Target, a DUF3572 domain-containing protein from an unclassified Loktanella: MTPEYAEIIALQALAHVVADQDLSAAFMGPNGLSAGDMRAGATDPAFLAALLEFLCQRDDWVMAFCDAHGHAYEVPMQARYSLPGNEEVSWT

Starting binder, a nanobody: QVQLQESGGGLVQAGGSLRLSCVASGRIDSMTLLVWFRQAPGKERKFVAAIWRDNTAYAESVKGRFTISRDNAKNTVHLQMNSLKPEDTAVYYCHSINFPPFLFYWGKGTQVTVSS

Predicted starting complex, target first:
Amino acid sequence: MTPEYAEIIALQALAHVVADQDLSAAFMGPNGLSAGDMRAGATDPAFLAALLEFLCQRDDWVMAFCDAHGHAYEVPMQARYSLPGNEEVSWT
Amino acid sequence: QVQLQESGGGLVQAGGSLRLSCVASGRIDSMTLLVWFRQAPGKERKFVAAIWRDNTAYAESVKGRFTISRDNAKNTVHLQMNSLKPEDTAVYYCHSINFPPFLFYWGKGTQVTVSS
Repeated sequence: MTPEYAEIIALQALAHVVADQDLSAAFMGPNGLSAGDMRAGATDPAFLAALLEFLCQRDDWVMAFCDAHGHAYEVPMQARYSLPGNEEVSWT
Repeated sequence: QVQLQESGGGLVQAGGSLRLSCVASGRIDSMTLLVWFRQAPGKERKFVAAIWRDNTAYAESVKGRFTISRDNAKNTVHLQMNSLKPEDTAVYYCHSINFPPFLFYWGKGTQVTVSS
């Protein structure tokens, strides 16, 4: 998928995680994140990639997100690896 | 509470055009993600197009035929659908997310039917 589409999936995931009390606690607590960090993360591709990686840790979290936002279950993982900054390309 | 209302659906012949509109009861600005989804009978809901800040994205099946745009002054997002095909037949849903307060909303949908 394109990086632009991947960003949209990640933004939906961010809103989904923030709206769910259990998911937000599970993501924010161990990572030492504030509400301000979550707001700032909406414009940070590395943060969005980390959020998608978190969501993809459990199949039930992925399925709930995909069902709520109308995506096939493979979409969040595809988005995670399509975001800018996940590609390591050496240039000379 | 934001409400989303789609309009502009209908019956059109293959090769024709339609322009969908979605009006939000609340404010739309540059920190609002706006998405069109569609759901064909007996199928899962699928992504069509989105607009976020200065960026747009499209499903491969609609690239070059569909254009998403927004008018923040009118709290409206549009989907211009050209070169319509029978496989574009679906209920089209508008979806929005504001950042902040991280709330998301869905419209009720508008039917698009493309006859061969």

The site is mostly helical. The target offers a nonpolar patch of Ile8, Leu11, Leu14, Ala15, Val18, Met38 and Ala42, along with Tyr5, acidic Glu4 and Glu7, basic Arg39 and a stretch from His69 to His71. At the start, binder Leu33 and Ala50 rest against target Ile8, binder Trp52 meets target Glu7 and Leu11, and the CDR3 loop covers much of the remaining patch. Numbering runs sequentially along each chain, without an antibody scheme.

All structures and binding effects here are computed rather than measured, and may be mistaken.

## Trial 1

Does N55I+T56P+F102N enhance binding to the target?

Result: Yes, it is predicted to enhance binding, and the variant becomes the current lead. In CDR2, Asn55 only grazed target Glu7, whereas Ile55 rests against target Glu4. Pro56 loses a faint contact, and CDR3's Asn102 gives up the ring's hold on target Leu14, Val18, Met38 and Arg39. Framework Phe47 gains a backbone hydrogen bond with target Gly70, although binder Glu44 nears the like-charged target Asp67. The gains may outweigh the losses, but no replacement is isolated.

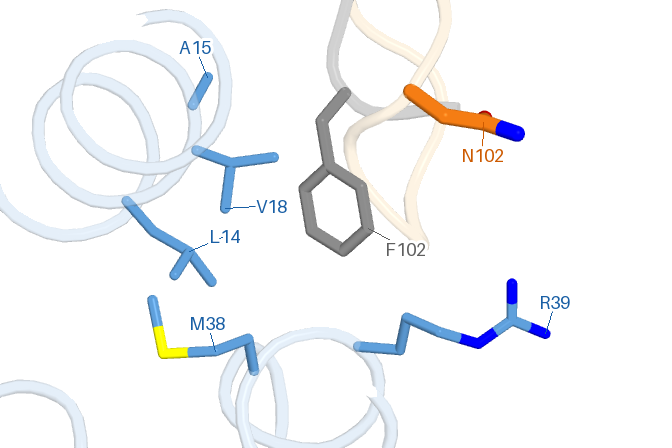
F102N near target Leu14, Val18, Met38 and Arg39, with the old side chain gray, the new one orange and target residues blue. Only one of the repeated predictions is pictured each time, with dashes for its possible hydrogen bonds; the text counts only contacts that most of the models share.

## Trial 2

If we make A57R+P101E, do we lose affinity?

Result: Yes, predicted affinity falls, so the current lead stays. CDR2's small Ala57 lay against target Tyr5, while Arg57 meets target Ile8, a nonpolar partner that may suit its charge poorly. In CDR3, Glu101 loses proline's light contact with target Arg39 and forms no salt bridge. Binder Phe47 also loses its hydrogen bond with target Gly70.

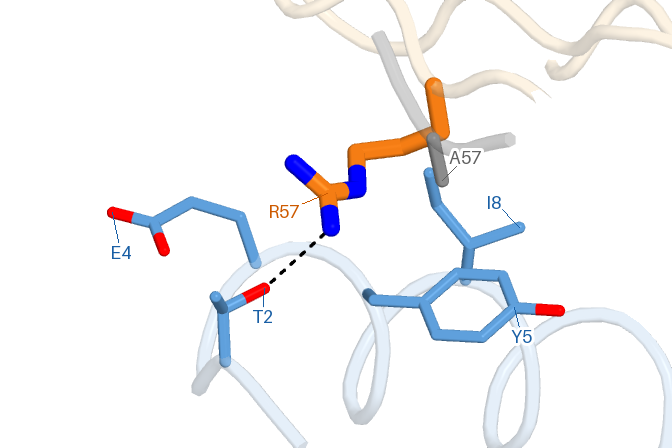
A57R with target Glu4, Tyr5 and Ile8.

## Trial 3

A59D+F99H: keep or toss, as far as binding goes?

Result: Toss; modelled binding worsens greatly. CDR3's Phe99 sat against target Leu11, Leu14 and Ala42, and CDR2's Ala59 just brushed target Tyr5. The variant cannot be placed reliably. A smaller, more polar histidine plausibly fits that oily patch less well, though the added aspartate may also matter.

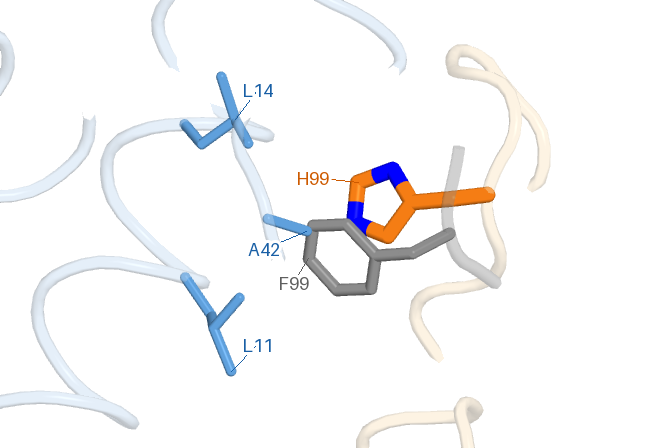
F99H laid onto the earlier pose, with target Leu11, Leu14 and Ala42.

## Trial 4

Should we worry about what L33V+P100A+F104Y does to binding?

Result: Yes, binding is predicted to be far worse, and the variant is dropped. CDR1's Leu33 contacted target Ile8, while in CDR3 Pro100 met target Arg39 and Phe104 met target Ala15 and Ala19. Valine may be too short to stand in for leucine, but without a dependable model of the complex the cause stays open.

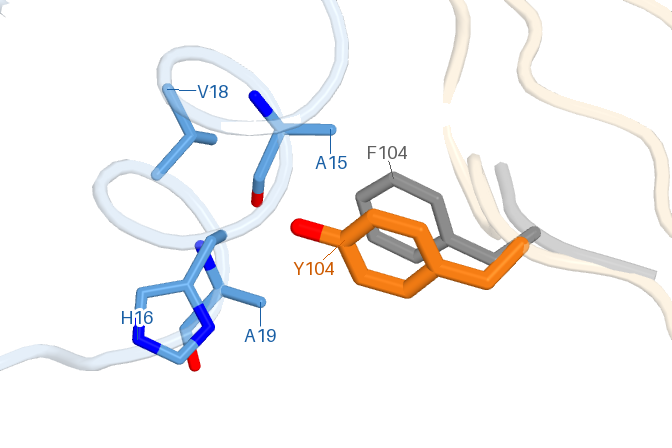
F104Y laid onto the earlier pose, with target Ala15, His16, Val18 and Ala19.

## Trial 5

Does L33W+A57W+A59V leave binding better or worse than the current lead's?

Result: Worse, by a large predicted margin, so none is kept. Binder Leu33 lay against target Ile8, and binder Ala57 and, faintly, Ala59 against target Tyr5. All three grow, and no trustworthy binding position emerges. Two tryptophans may be more than the space along this helix allows.

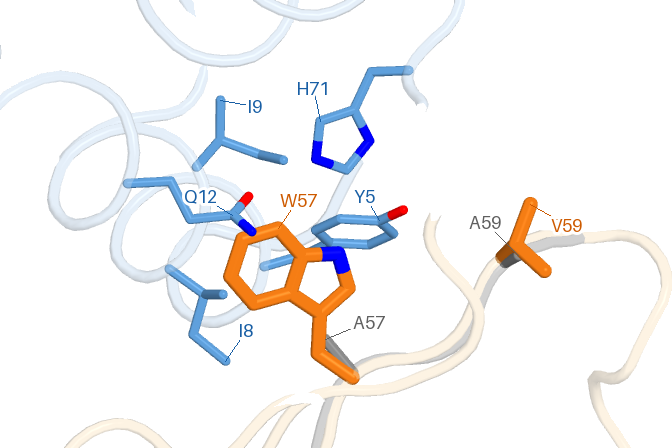
A57W+A59V laid onto the earlier pose, with target Tyr5, Ile8 and Gln12.

## Trial 6

Does Y58K+F104D enhance binding to the target?

Result: No, predicted binding is about unaltered, and the current lead stays. CDR2's position 58 skims target Tyr5 as either tyrosine or lysine. CDR3's Asp104 gives up the ring's contacts with target Ala15 and Ala19, which suggests that they contribute little.

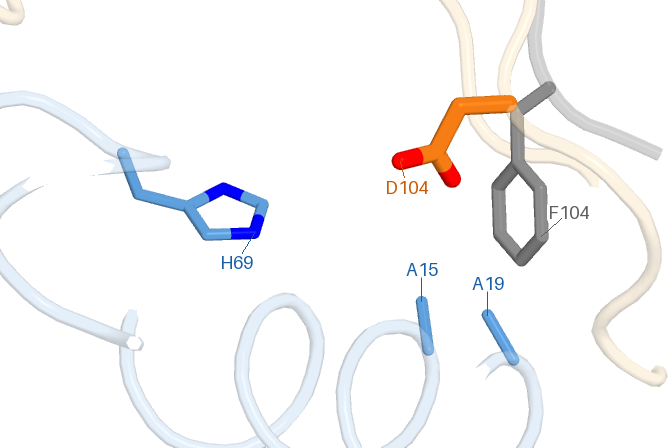
F104D with target Ala15, Ala19 and His69.

## Trial 7

If we make V35T+F99L, do we lose affinity?

Result: Yes, computed affinity falls sharply, and both are discarded. Binder Phe99 pressed against target Leu11, Leu14 and Ala42, but Leu99 only grazes the first and last. CDR1's Thr35 loses a slight contact with target Gln12, and the backbone bond to target Gly70 disappears. Leucine is still nonpolar, so the ring's size and flat shape may be what counts.

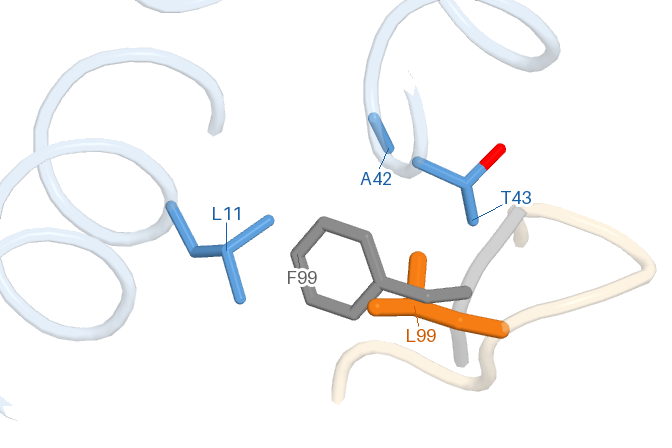
F99L with target Leu11, Ala42 and Thr43, the old binder laid onto the new pose.

## Trial 8

A50D+P101W: keep or toss?

Result: Toss; binding is expected to worsen greatly. CDR2's Ala50 touched target Ile8, and CDR3's Pro101 hardly reached target Arg39. The variant's placement is uncertain. Burying a charge against isoleucine could be costly, as could fitting tryptophan into the loop.

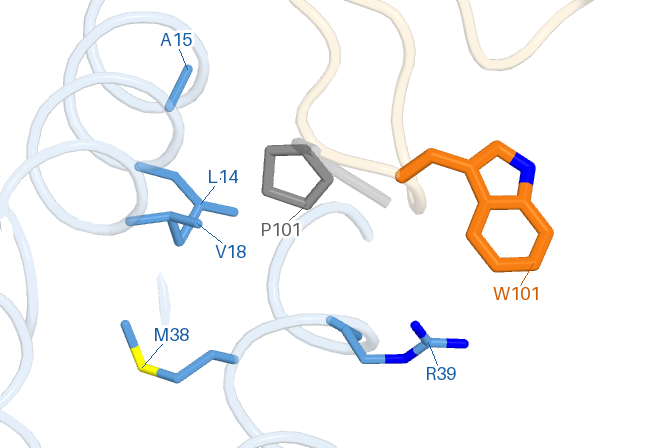
P101W laid onto the earlier pose, with target Leu14, Val18, Met38 and Arg39.

## Trial 9

Should we worry about what P56T+F104Q does to binding?

Result: No, it is predicted to enhance binding, and both enter the current lead. CDR2 regains its original Thr56, which brushes target Ile8 where proline made no lasting contact. CDR3's Gln104 touches target Ala15 and Ala19 more lightly than phenylalanine did, and binder Phe47 loses its packing against target Gly70. These contacts do not explain the gain.

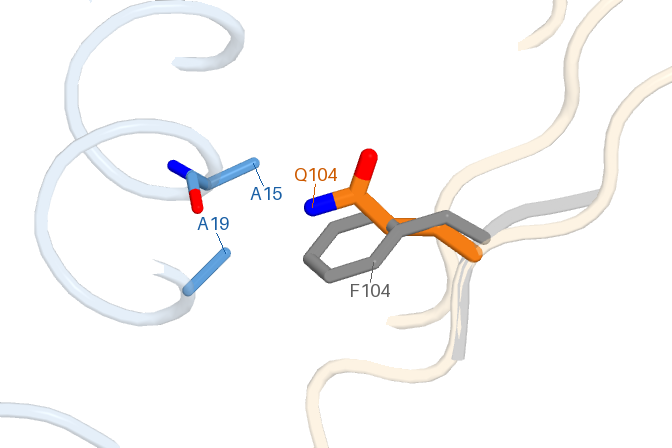
F104Q with target Ala15 and Ala19.

## Trial 10

Does L33A+R53F leave binding better or worse than the current lead's?

Result: Far worse in the prediction, so neither is kept. Binder Leu33 by now covers target Ile8 and Leu11, while CDR2's Arg53 only skims target Thr43. No reliable complex emerges. Alanine probably leaves a gap over the two nonpolar residues, though Phe53 may share the blame.

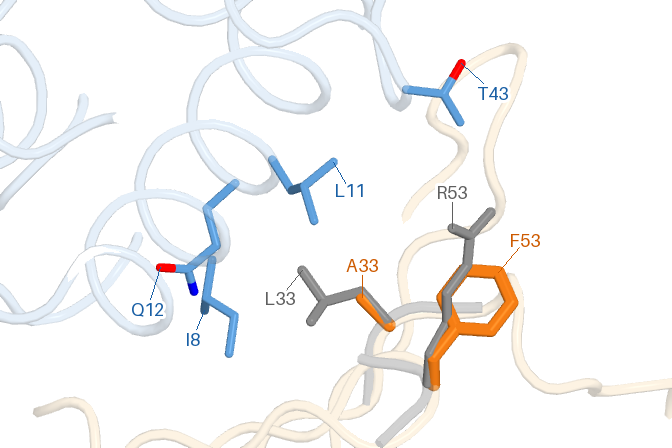
L33A+R53F laid onto the earlier pose, with target Ile8, Leu11 and Thr43.

## Trial 11

Does I55K+P100D enhance binding to the target?

Result: Yes, modelled binding improves, and this becomes the current lead. Binder Ile55 lay against target Glu4 and Ile8; Lys55 keeps the Glu4 contact and forms a salt bridge with target Glu7. In CDR3, Asp100 stays against target Arg39, as proline did, and adds a salt bridge to it. Each new charge meets its opposite, a likely source of the gain, though their shares cannot be separated.

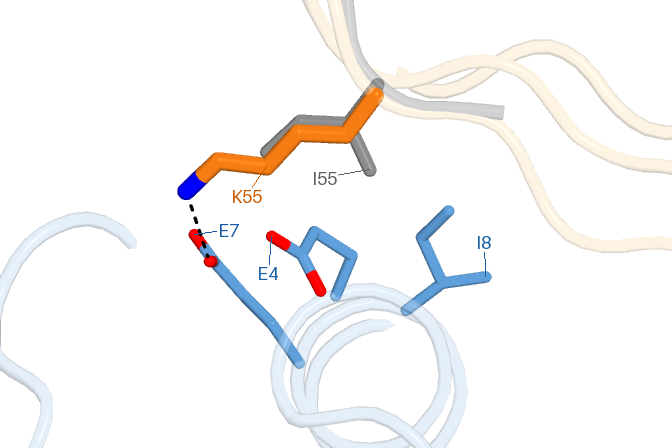
I55K with target Glu4, Glu7 and Ile8.

## Trial 12

If we make A50R+P101W, do we lose affinity?

Result: Yes, predicted affinity drops steeply, and the current lead stands. Binder Ala50 and Pro101 made only light contact with target Ile8 and Arg39 respectively, yet the bulkier variant finds no convincing placement. Crowding is plausible. Since trial 8 also contains P101W, the tryptophan alone could account for both outcomes.

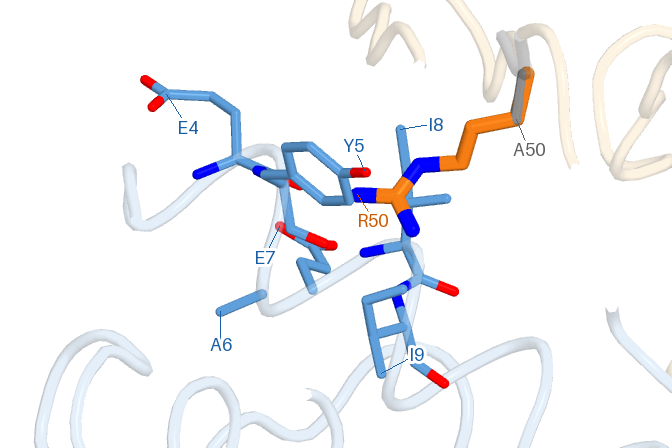
A50R laid onto the earlier pose, with target Tyr5, Glu7 and Ile8.

## Trial 13

L33R+Y58R+F99L: keep or toss?

Result: Toss; computed binding is far worse. Binder Arg33 keeps target Leu11 but loses Ile8, Arg58 leaves target Tyr5, and Leu99 trades target Leu11 and Ala42 for Met38 and Arg39. The whole nanobody shifts, its Phe37 moving from target His69 to Ile8 and His71. A charge on the nonpolar patch and the missing ring at 99 may both unsettle the fit.

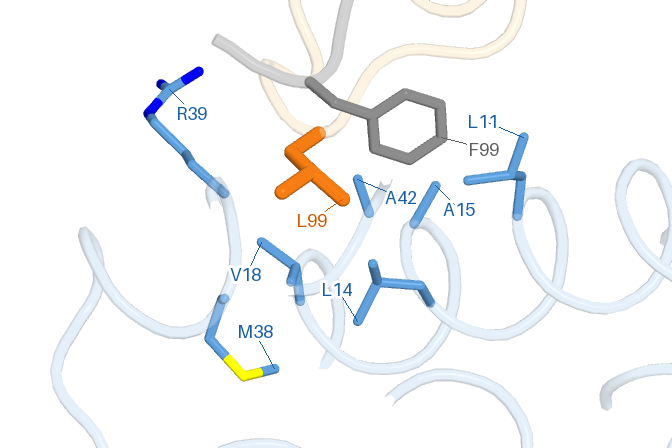
F99L with target Leu11, Leu14, Ala15, Met38, Arg39 and Ala42.

## Trial 14

Should we worry about what L33M+W52Y+R53Y does to binding?

Result: Yes, binding is predicted to worsen, so the variant is set aside. CDR2's Trp52 hydrogen-bonded to target Glu7 and covered Ile8 and Leu11; Tyr52 retains only Leu11. Binder Met33 keeps leucine's partners and adds target Gln12, while Tyr53 loses a faint contact with target Thr43. Removing tryptophan's broad ring and its bond is a likely cause, but is not tested alone.

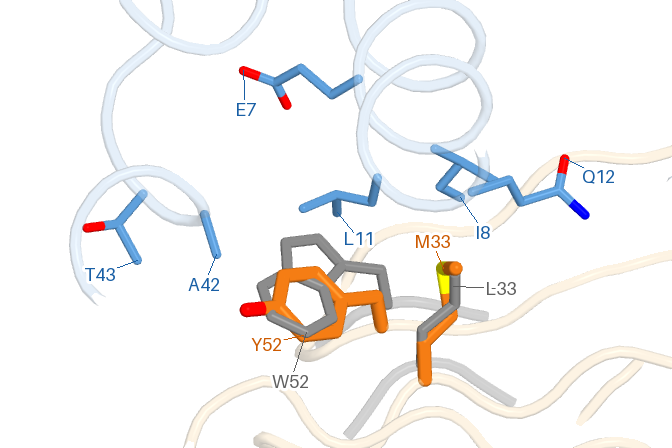
W52Y+L33M with target Glu7, Ile8, Leu11 and Gln12.

## Trial 15

Does L33I+R53Y leave binding better or worse than the current lead's?

Result: Much worse, as modelled, and neither is kept. Binder Ile33 holds target Leu11 but loses Ile8, and Tyr53 again makes no lasting contact. The nanobody shifts, breaking contacts with target Thr43 and His69. Isoleucine branches nearer the backbone than leucine, so shape may matter even at equal size, although Tyr53 could contribute.

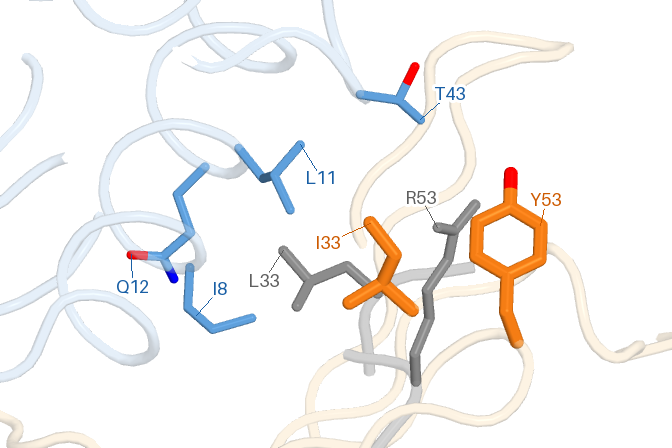
L33I+R53Y with target Ile8, Leu11, Gln12 and Thr43.

## Trial 16

Does T56I+F99L enhance binding to the target?

Result: No, it reduces predicted binding, and the current lead stays. Binder position 56 remains a glancing contact. Leu99 only skims target Leu11, Leu14, Ala15 and Ala42, where phenylalanine sat firmly, and binder Trp52 loses its hydrogen bond to target Glu7. This again suggests that leucine cannot fill the ring's place.

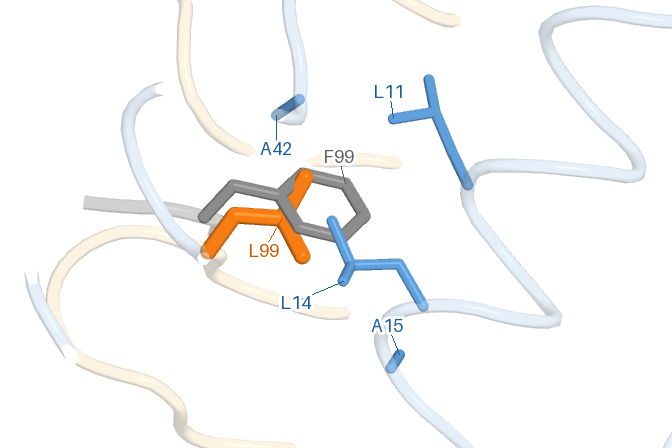
F99L with target Leu11, Leu14, Ala15 and Ala42.

## Trial 17

If we make A57G+N102F, do we lose affinity?

Result: No, we gain predicted affinity, and both join the current lead. CDR3's Asn102 had come to rest on target Val18 alone, while the restored Phe102 also covers target Leu14, Met38 and Arg39. CDR2's Gly57 loosens alanine's contacts with target Tyr5 and Ile8. The wider nonpolar coverage is a plausible cause, and hints that trial 1 improved despite F102N, but glycine may help too.

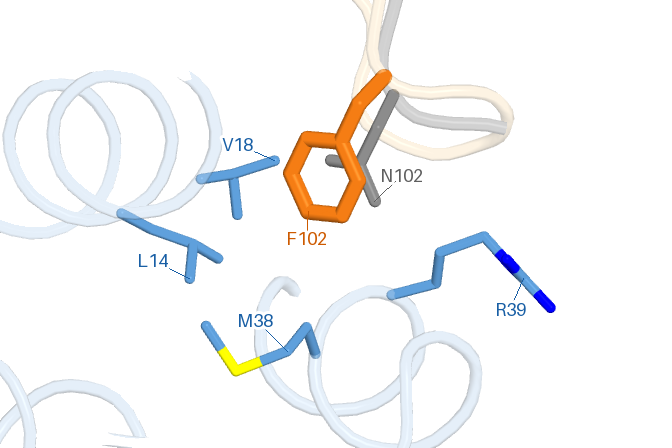
N102F with target Leu14, Val18, Met38 and Arg39.

## Trial 18

M31R+P101T+Q104G: keep or toss?

Result: Keep all three; modelled binding improves. CDR1's Met31 lay against target Thr43, whereas Arg31 donates a hydrogen bond to the backbone of target Arg39. In CDR3, position 101 remains out of steady contact, Gly104 sheds faint contacts with target Ala15 and Ala19, and Phe102 gains that Ala15. The new contacts may offset the loss of binder Asp100's salt bridge and Trp52's hydrogen bond, but no single replacement can be credited.

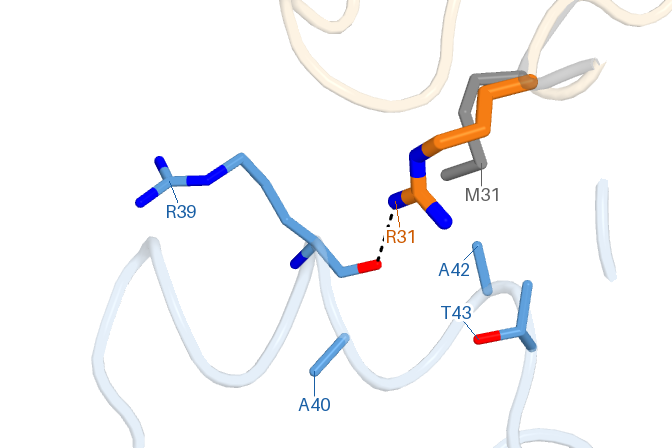
M31R with target Arg39, Ala40, Ala42 and Thr43.

## The overall best

The design from trial 18 is the best, and is predicted to bind far better than the start. It carries M31R+N55K+A57G+P100D+P101T+F104G, and its interface is modelled with confidence.

Final sequence: QVQLQESGGGLVQAGGSLRLSCVASGRIDSRTLLVWFRQAPGKERKFVAAIWRDKTGYAESVKGRFTISRDNAKNTVHLQMNSLKPEDTAVYYCHSINFDTFLGYWGKGTQVTVSS

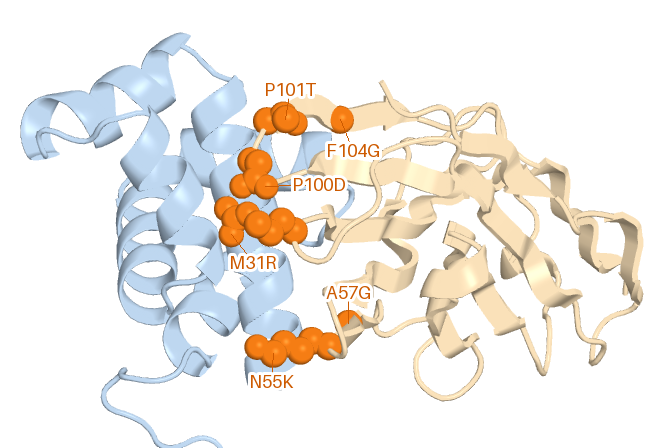
The whole final complex, with the target pale blue, the binder pale orange and side chains that differ from the start as orange spheres.

## What does this target want from a binder?

The predictions favor a closely fitted nonpolar core. Binder Phe99 and Phe102 together cover target Leu11, Leu14, Ala15, Val18, Met38 and Ala42. Binder Leu33, Trp52 and a small Ala50 gather around target Ile8, and Ile97 meets target Ala15. The framework takes part too, with Phe37 against target His69 and Phe47 bonded backbone to backbone with target Gly70.

Around that core, they favor matched polar partners: lysine at binder position 55 for target Glu7, and arginine at 31 for the backbone of target Arg39. Binder Asp100 is retained, although its salt bridge does not persist. A small residue appears to suit position 57, and 104 seems to need no large side chain.

The predictions disfavor variants that replace binder Leu33, Trp52 or Phe99, even conservatively, or that put a charge at 50, bulk at 57 or tryptophan at 101. Every trial combines replacements, so these preferences are inferences, best supported at positions 33 and 99, where losses recur alongside different accompanying changes.